Researcher: The target is a BrnT family toxin from Candidatus Gottesmanbacteria bacterium: MTLKPGIVSFDWDEGNLDKSRRKHGVTPEEAESVFSDEEGFVLPDERHSDQEERQVLFGKSDRQRHLFVVFTIRDSTVRIISARGMHRKEIVKYETIKKDTDV

The starting nanobody, numbered sequentially along its chain: QVQLQESGGGLVQAGGSLRLTCALSERVARLATMGWFRQPPGKEREFVASLLRLVGLTHYTDSVKGRFTISRDNAENTLYLQMNSLKTEDTAVYYCAAAKTVVYYDEEEYDYWGQGTQVTVSS

In silico complex, binder last:
């Protein structure tokens, strides 16, 4: 289902709708907001080796939290698999890339 | 300071092709959504296509699916609209636009607009 009809489709169902809130305190709405981060970037998810193309979005949410968002693309929609706060090394990476972009 | 600038419009015969180009400032190139809209003669401006920067997803209005392709060149900060199999009803002023948020087709959610380029498709 889509949380904001008429806006870009995110794929939410019983399997992912409340998972990140229960595990990490990140609501679906906050996780979606990370996709609007002007300084965000996406890398392949190095943890997976199967045929599913998982990717990781490093970005800041509309609450100014550094989030690590695992997602995949399904049928021209974004399916967020999980969203959590970035670990310290990940924050350093995000801020370093942001700094280099400004040069 | 110009933030988006369209070019590549012109006169083309029905069945022909045309590629529109939109030059993006560095700031606009980082925004969440890029889009193309068009205003046919005597009609309201309507959505054509959108592209999400971070994930590369595209969306098209039904009347252009399979004929038009939105794309971008990140190295050149350039947005494209490749228009194939053009029809007379594609005649319009075409606008590129960008949004700070992830948006689909809602014109009111787009924050920055180019000045438009005329496309005229003759029979």
């Amino acid at each position: 289902m889509t949380l904001k009809p008429g806006i870009v489709s995110f794929d939410w169902d019983e399997g992912n709708l409340d998972k990140s809130r229960r595990k990490h305190g990140v609501t679906p709405e906050e996780a979606e907001s990370v996709f609007s981060d002007e300084e965000g970037f996406v890398l392949p998810d190095e943890r997976h080796s199967d045929q599913e193309e998982r990717q990781v979005l490093f970005g800041k949410s509309d609450r100014q939290r550094h989030l690590f968002v695992v997602f995949t693309i399904r049928d021209s929609t974004v399916r967020i698999i999980s969203a959590r706060g970035m670990h310290r090394k990940e924050i350093v990476k995000y801020e370093t890339i942001k700094k280099d972009t400004d040069v | 300071q110009v933030q988006l600038q369209e070019s590549g419009g012109g006169l083309v015969q029905a069945g022909g092709s045309l590629r529109l180009t939109c030059a993006l400032s560095e700031r606009v190139a980082r925004l969440a959504t890029m889009g193309w809209f068009r205003q046919p003669p005597g009609k309201e401006r309507e959505f054509v296509a959108s592209l999400l920067r971070l994930v590369g997803l595209t969306h098209y209005t039904d009347s252009v699916k399979g004929r038009f392709t939105i794309s971008r060149d990140n190295a050149e900060n350039t947005l494209y609209l490749q228009m194939n199999s053009l029809k007379t009803e594609d005649t319009a002023v075409y606008y590129c636009a960008a949004a700070k948020t992830v948006v689909y087709y809602d014109e009111e959610e787009y924050d920055y607009w180019g000045q438009g380029t005329q496309v005229t498709v003759s029979s």

Modeller: Every structure and binding outcome here comes from computation, not experiment.

Researcher: In your opinion, does R30H in the binder's CDR1 push affinity up or down?

Modeller: Down, by prediction. R30 lies against target E38 and forms a salt bridge with target D102, while the histidine candidate has no reliable pose. Histidine is shorter and mostly neutral, so it probably serves these acidic residues less well.

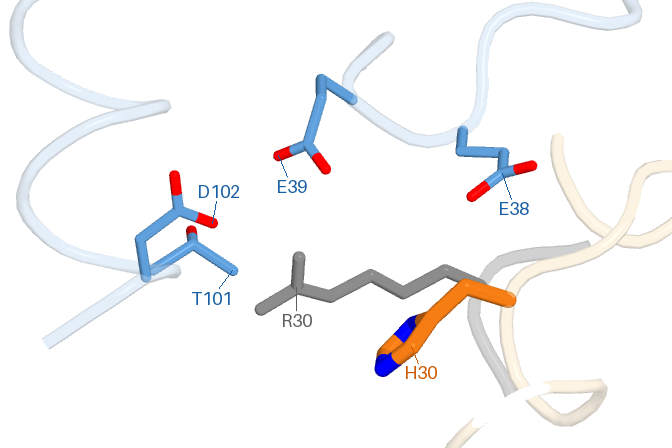
R30H near target E38, E39, T101 and D102, with the old side chain gray, the new one orange and target residues blue. Each close-up shows one of several predicted models, with close polar atoms joined by dashes; some don't hold up in repeat predictions, and the text doesn't count them.

Researcher: Does L54A in CDR2 weaken or strengthen the association?

Modeller: It weakens it greatly in the model. The leucine rests on the target's F35, G40, V42 and L57, a largely hydrophobic patch. The candidate cannot be placed with confidence, plausibly because a methyl group leaves that patch uncovered.

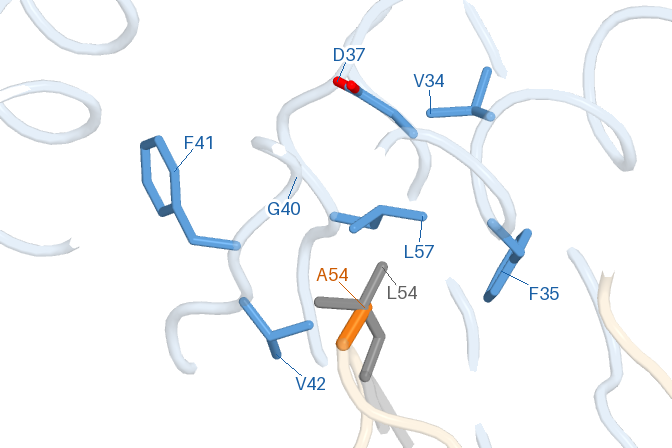
L54A among target F35, G40, V42 and L57.

Researcher: Any binding benefit from R30Y?

Modeller: None. It is a large predicted liability, with no dependable pose. Tyrosine can donate a hydrogen bond, but it cannot replace the arginine's charge pairing with target D102, which may explain the loss.

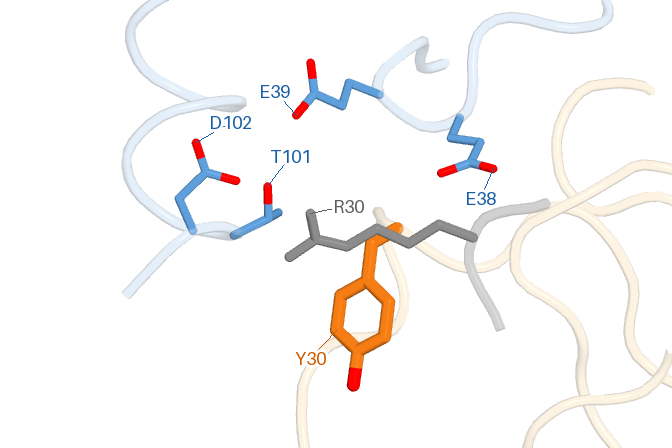
R30Y near target E38, E39, T101 and D102.

Researcher: Should I expect R30F to leave binding intact, or change it?

Modeller: Expect a change for the worse. Again the pose is uncertain. A nonpolar ring offers target E38 and D102 no charge, and all three rings tried here suggest a preference for a flexible, positive side chain.

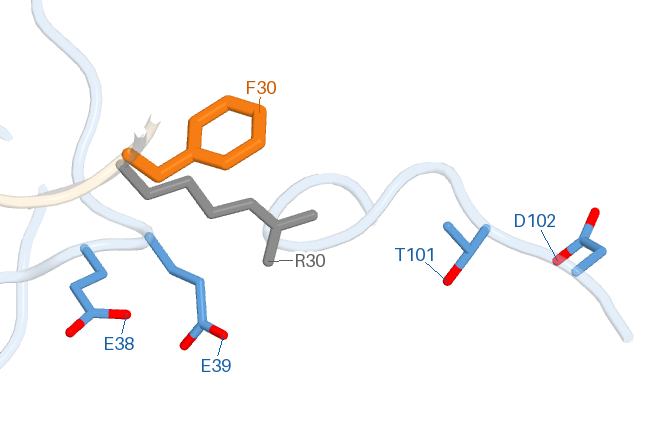
R30F near target E38, E39, T101 and D102.

Researcher: Does Y104W in CDR3 leave binding unchanged?

Modeller: No, predicted binding goes up, and this becomes the current lead. The tyrosine contacts G6 and I7 in the target's N-terminal loop. Tryptophan covers G6 and V8 and adds a backbone-to-backbone hydrogen bond with G6, while binder Y105 also gains hydrogen bonds to that glycine. The larger ring may seat the two loops together better, outweighing the loss of binder R30's salt bridge to target D102.

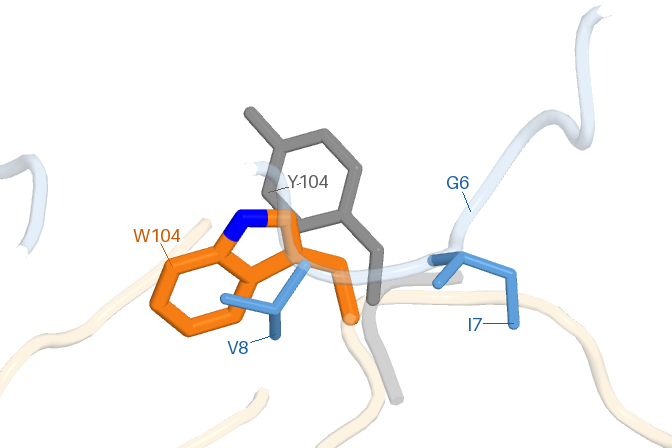
Y104W beside target G6, I7 and V8.

Researcher: Would T101Y, in the binder's CDR3, bind less well than the current lead?

Modeller: Yes, less well, the model says. Threonine and tyrosine both only graze target S36, so the added bulk finds no new partner. Binder Y105 also loses one of its hydrogen bonds to target G6, perhaps because CDR3 shifts.

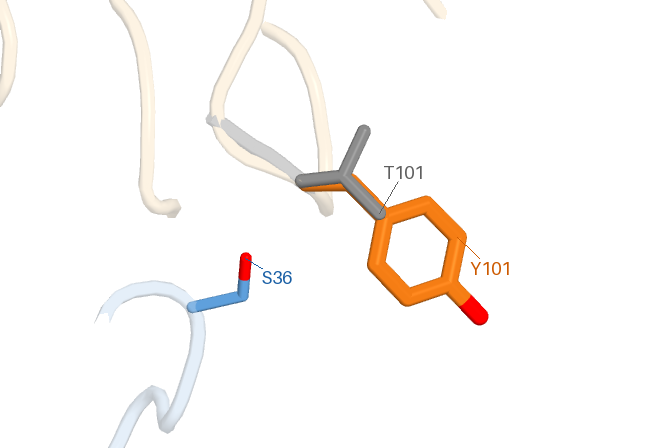
Binder T101Y beside target S36.

Researcher: Which way does L31K in CDR1 push affinity?

Modeller: Sharply down, in the prediction. L31 leans on target E38, and the lysine candidate has no trustworthy pose. Although lysine could pair with a glutamate, the position seems to need leucine's nonpolar packing more.

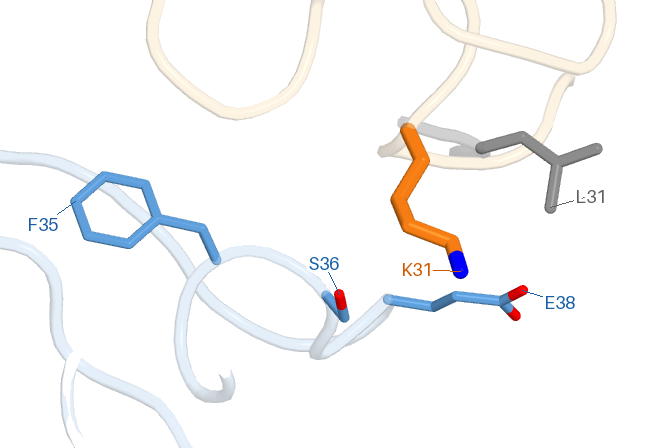
L31K near target F35, S36 and E38.

Researcher: Does Y105N in CDR3 weaken or strengthen the association?

Modeller: It is predicted to weaken it. Y105 lies over target P5 and G6 and hydrogen-bonds to G6, including backbone to backbone. Asparagine keeps a hydrogen bond to G6 but gives up the packing and the backbone pairing. Binder W104 picks up target L3 while binder V55 loses target V78, suggesting a shifted fit.

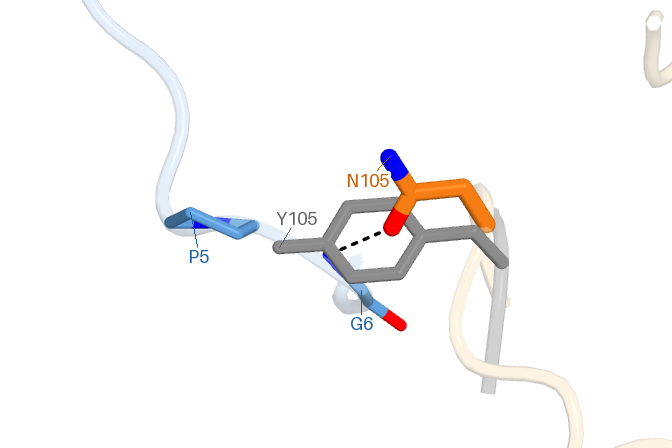
Y105N beside target P5 and G6.

Researcher: Does binding benefit from Y105S?

Modeller: Yes, there is a predicted benefit, and it becomes the current lead, carrying W104 with it. Serine also gives up the packing on target P5 and G6, but unlike asparagine it keeps the backbone pairing with G6. That pairing may matter more than the ring, though the contacts don't explain why serine beats tyrosine.

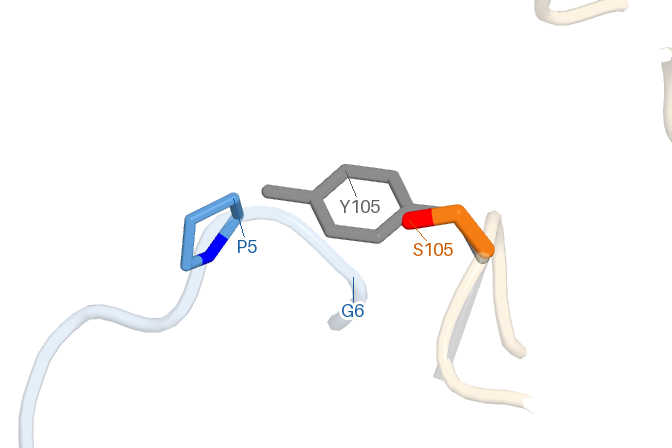
Y105S beside target P5 and G6.

Researcher: With that lead, should I expect R30H to leave binding intact or change it?

Modeller: The computed change is for the worse. Here R30 touches and hydrogen-bonds to target T101, whereas histidine settles against target E38. Binder R27 gains a salt bridge with E38, apparently without compensating. Arginine's reach may matter as well as its charge.

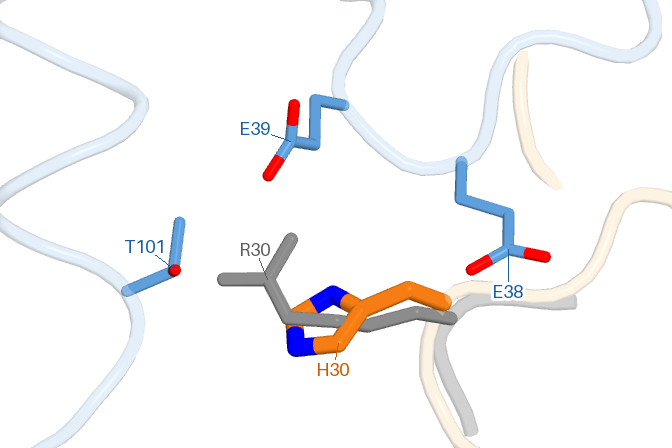
R30H near target E38, E39 and T101.

Researcher: Is binding unchanged by L52I in CDR2?

Modeller: No, modelled binding goes down. Both isomers contact target V8, and binder W104 even adds a contact with target I7. The contacts offer no explanation, though isoleucine's branch near the backbone may fit less comfortably.

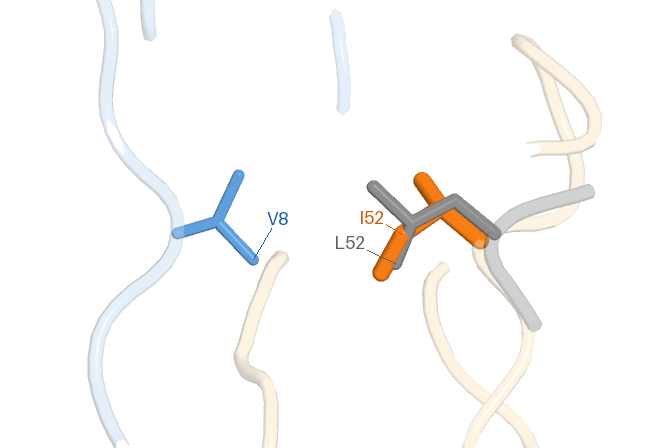
L52I beside target V8.

Researcher: Would K100Q in CDR3 bind less well than the current lead?

Modeller: Yes, far less well by prediction, with no reliable pose. K100 only brushes target S36, so direct contact doesn't account for this. Its charge may complement the acidic target loop from D37 to E39, or it may support CDR3's shape.

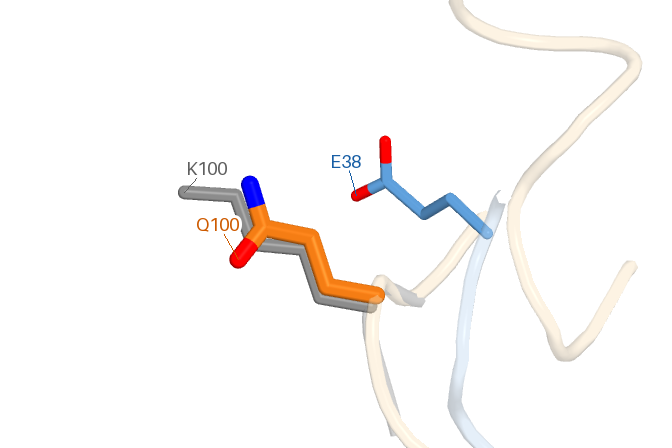
K100Q near target E38, with the variant laid onto the earlier design's pose.

Researcher: Do you think L57T, in the binder's CDR2, sends affinity up or down?

Modeller: Steeply down, as modelled. The leucine sits on target I73, S76 and T77, while threonine hardly reaches I73 and S76. Binder R30 gains a salt bridge with target E39 and binder L54 a contact with target G40, but these seem a poor exchange for the lost nonpolar packing.

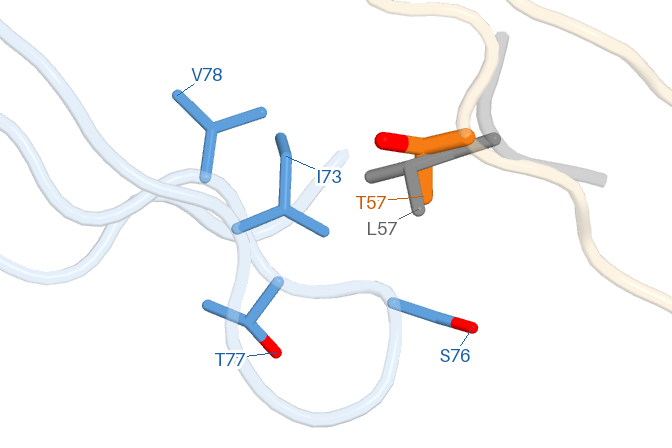
Binder L57T near target I73, S76, T77 and V78.

Researcher: Does V55A in CDR2 weaken or strengthen the association?

Modeller: It weakens the predicted association severely and leaves the pose uncertain. V55 nestles among target F35, F71, I73 and V78. Removing its methyl groups probably opens a gap in that hydrophobic cluster.

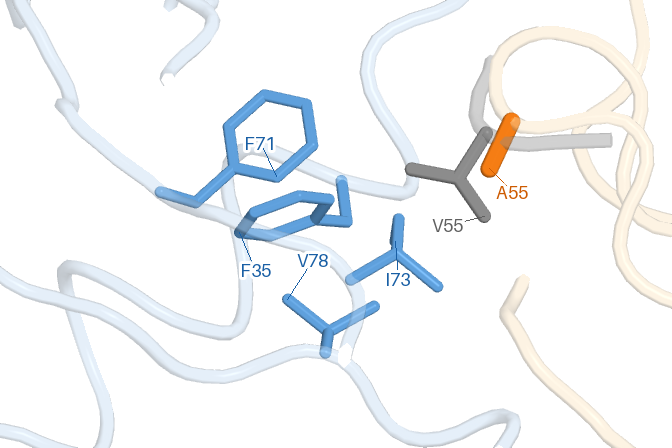
V55A among target F35, F71, I73 and V78, with the variant laid onto the earlier design's pose.

Researcher: Any binding benefit from W104F?

Modeller: None, and the predicted cost is large. Phenylalanine loses tryptophan's hydrogen bond and packing at target G6, and merely skims I7, V8 and S9. Binder L52, L54 and V55 lose contact with target V8, V42 and V78 respectively. New contacts, including a salt bridge from binder E109 to target K4, don't make up for it. With tyrosine also behind tryptophan, the larger ring appears to steady the whole interface.

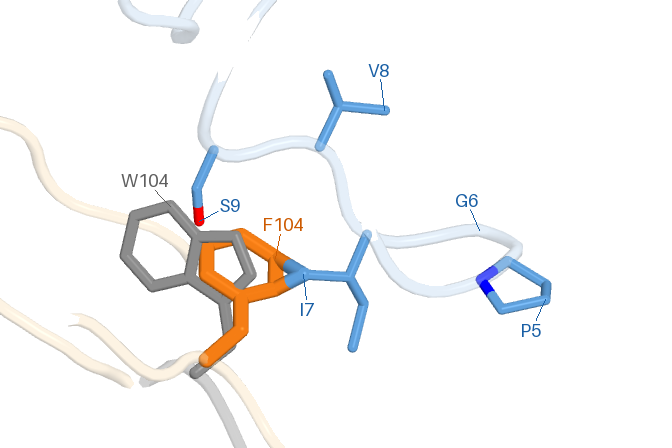
W104F beside target P5, G6, I7, V8 and S9.

Researcher: Should I expect V102M in CDR3 to preserve binding, or change it?

Modeller: Expect a change for the better, making this the current lead. Like valine, methionine contacts target V8, F10 and F35 and keeps a backbone hydrogen bond to S36. Its longer, flexible side chain may fill that hydrophobic site more fully. Binder R27 and R30 also gain salt bridges with target E38 and E39 respectively.

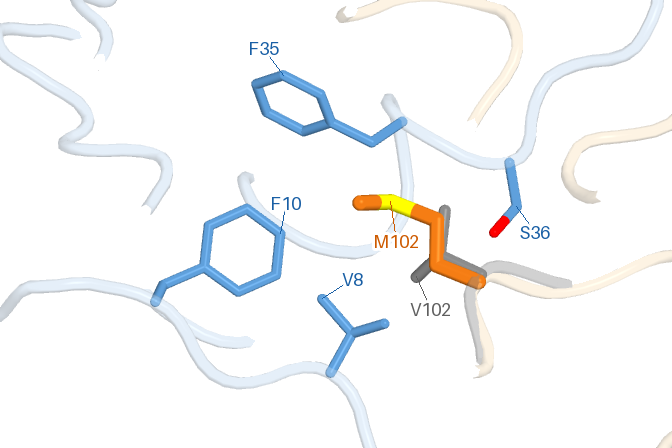
V102M among target V8, F10, F35 and S36.

Researcher: Which design is best overall?

Modeller: V102M/Y104W/Y105S, which has a confidently modelled interface and is predicted to bind far better than the start: QVQLQESGGGLVQAGGSLRLTCALSERVARLATMGWFRQPPGKEREFVASLLRLVGLTHYTDSVKGRFTISRDNAENTLYLQMNSLKTEDTAVYYCAAAKTMVWSDEEEYDYWGQGTQVTVSS

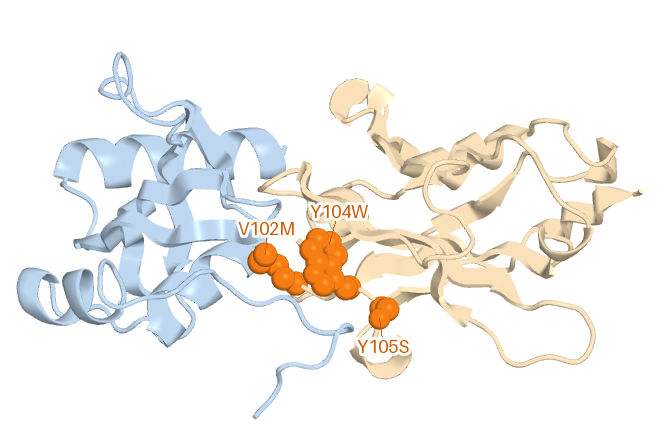
The final complex, with the target pale blue, the binder pale orange and side chains that differ from the start as orange spheres.

Researcher: What does this target want from a binder?

Modeller: The predictions favor full hydrophobic coverage of target F35 and its surroundings, supplied by binder L54, V55 and L57 in CDR2 and M102 in CDR3. Along the target's N-terminal loop, they favor leucine at binder position 52, tryptophan at 104 and serine at 105, with backbone pairing to target G6. Near the acidic target residues E38 and E39, they favor keeping binder R30, L31 and K100.

They argue against shrinking the CDR2 hydrophobic side chains or position 104, putting rings at 30 or tyrosine at 101, adding charge at 31 or removing it at 100. Even conservative substitutions such as L52I can cost predicted affinity, and a new salt bridge does not appear to repay lost hydrophobic packing.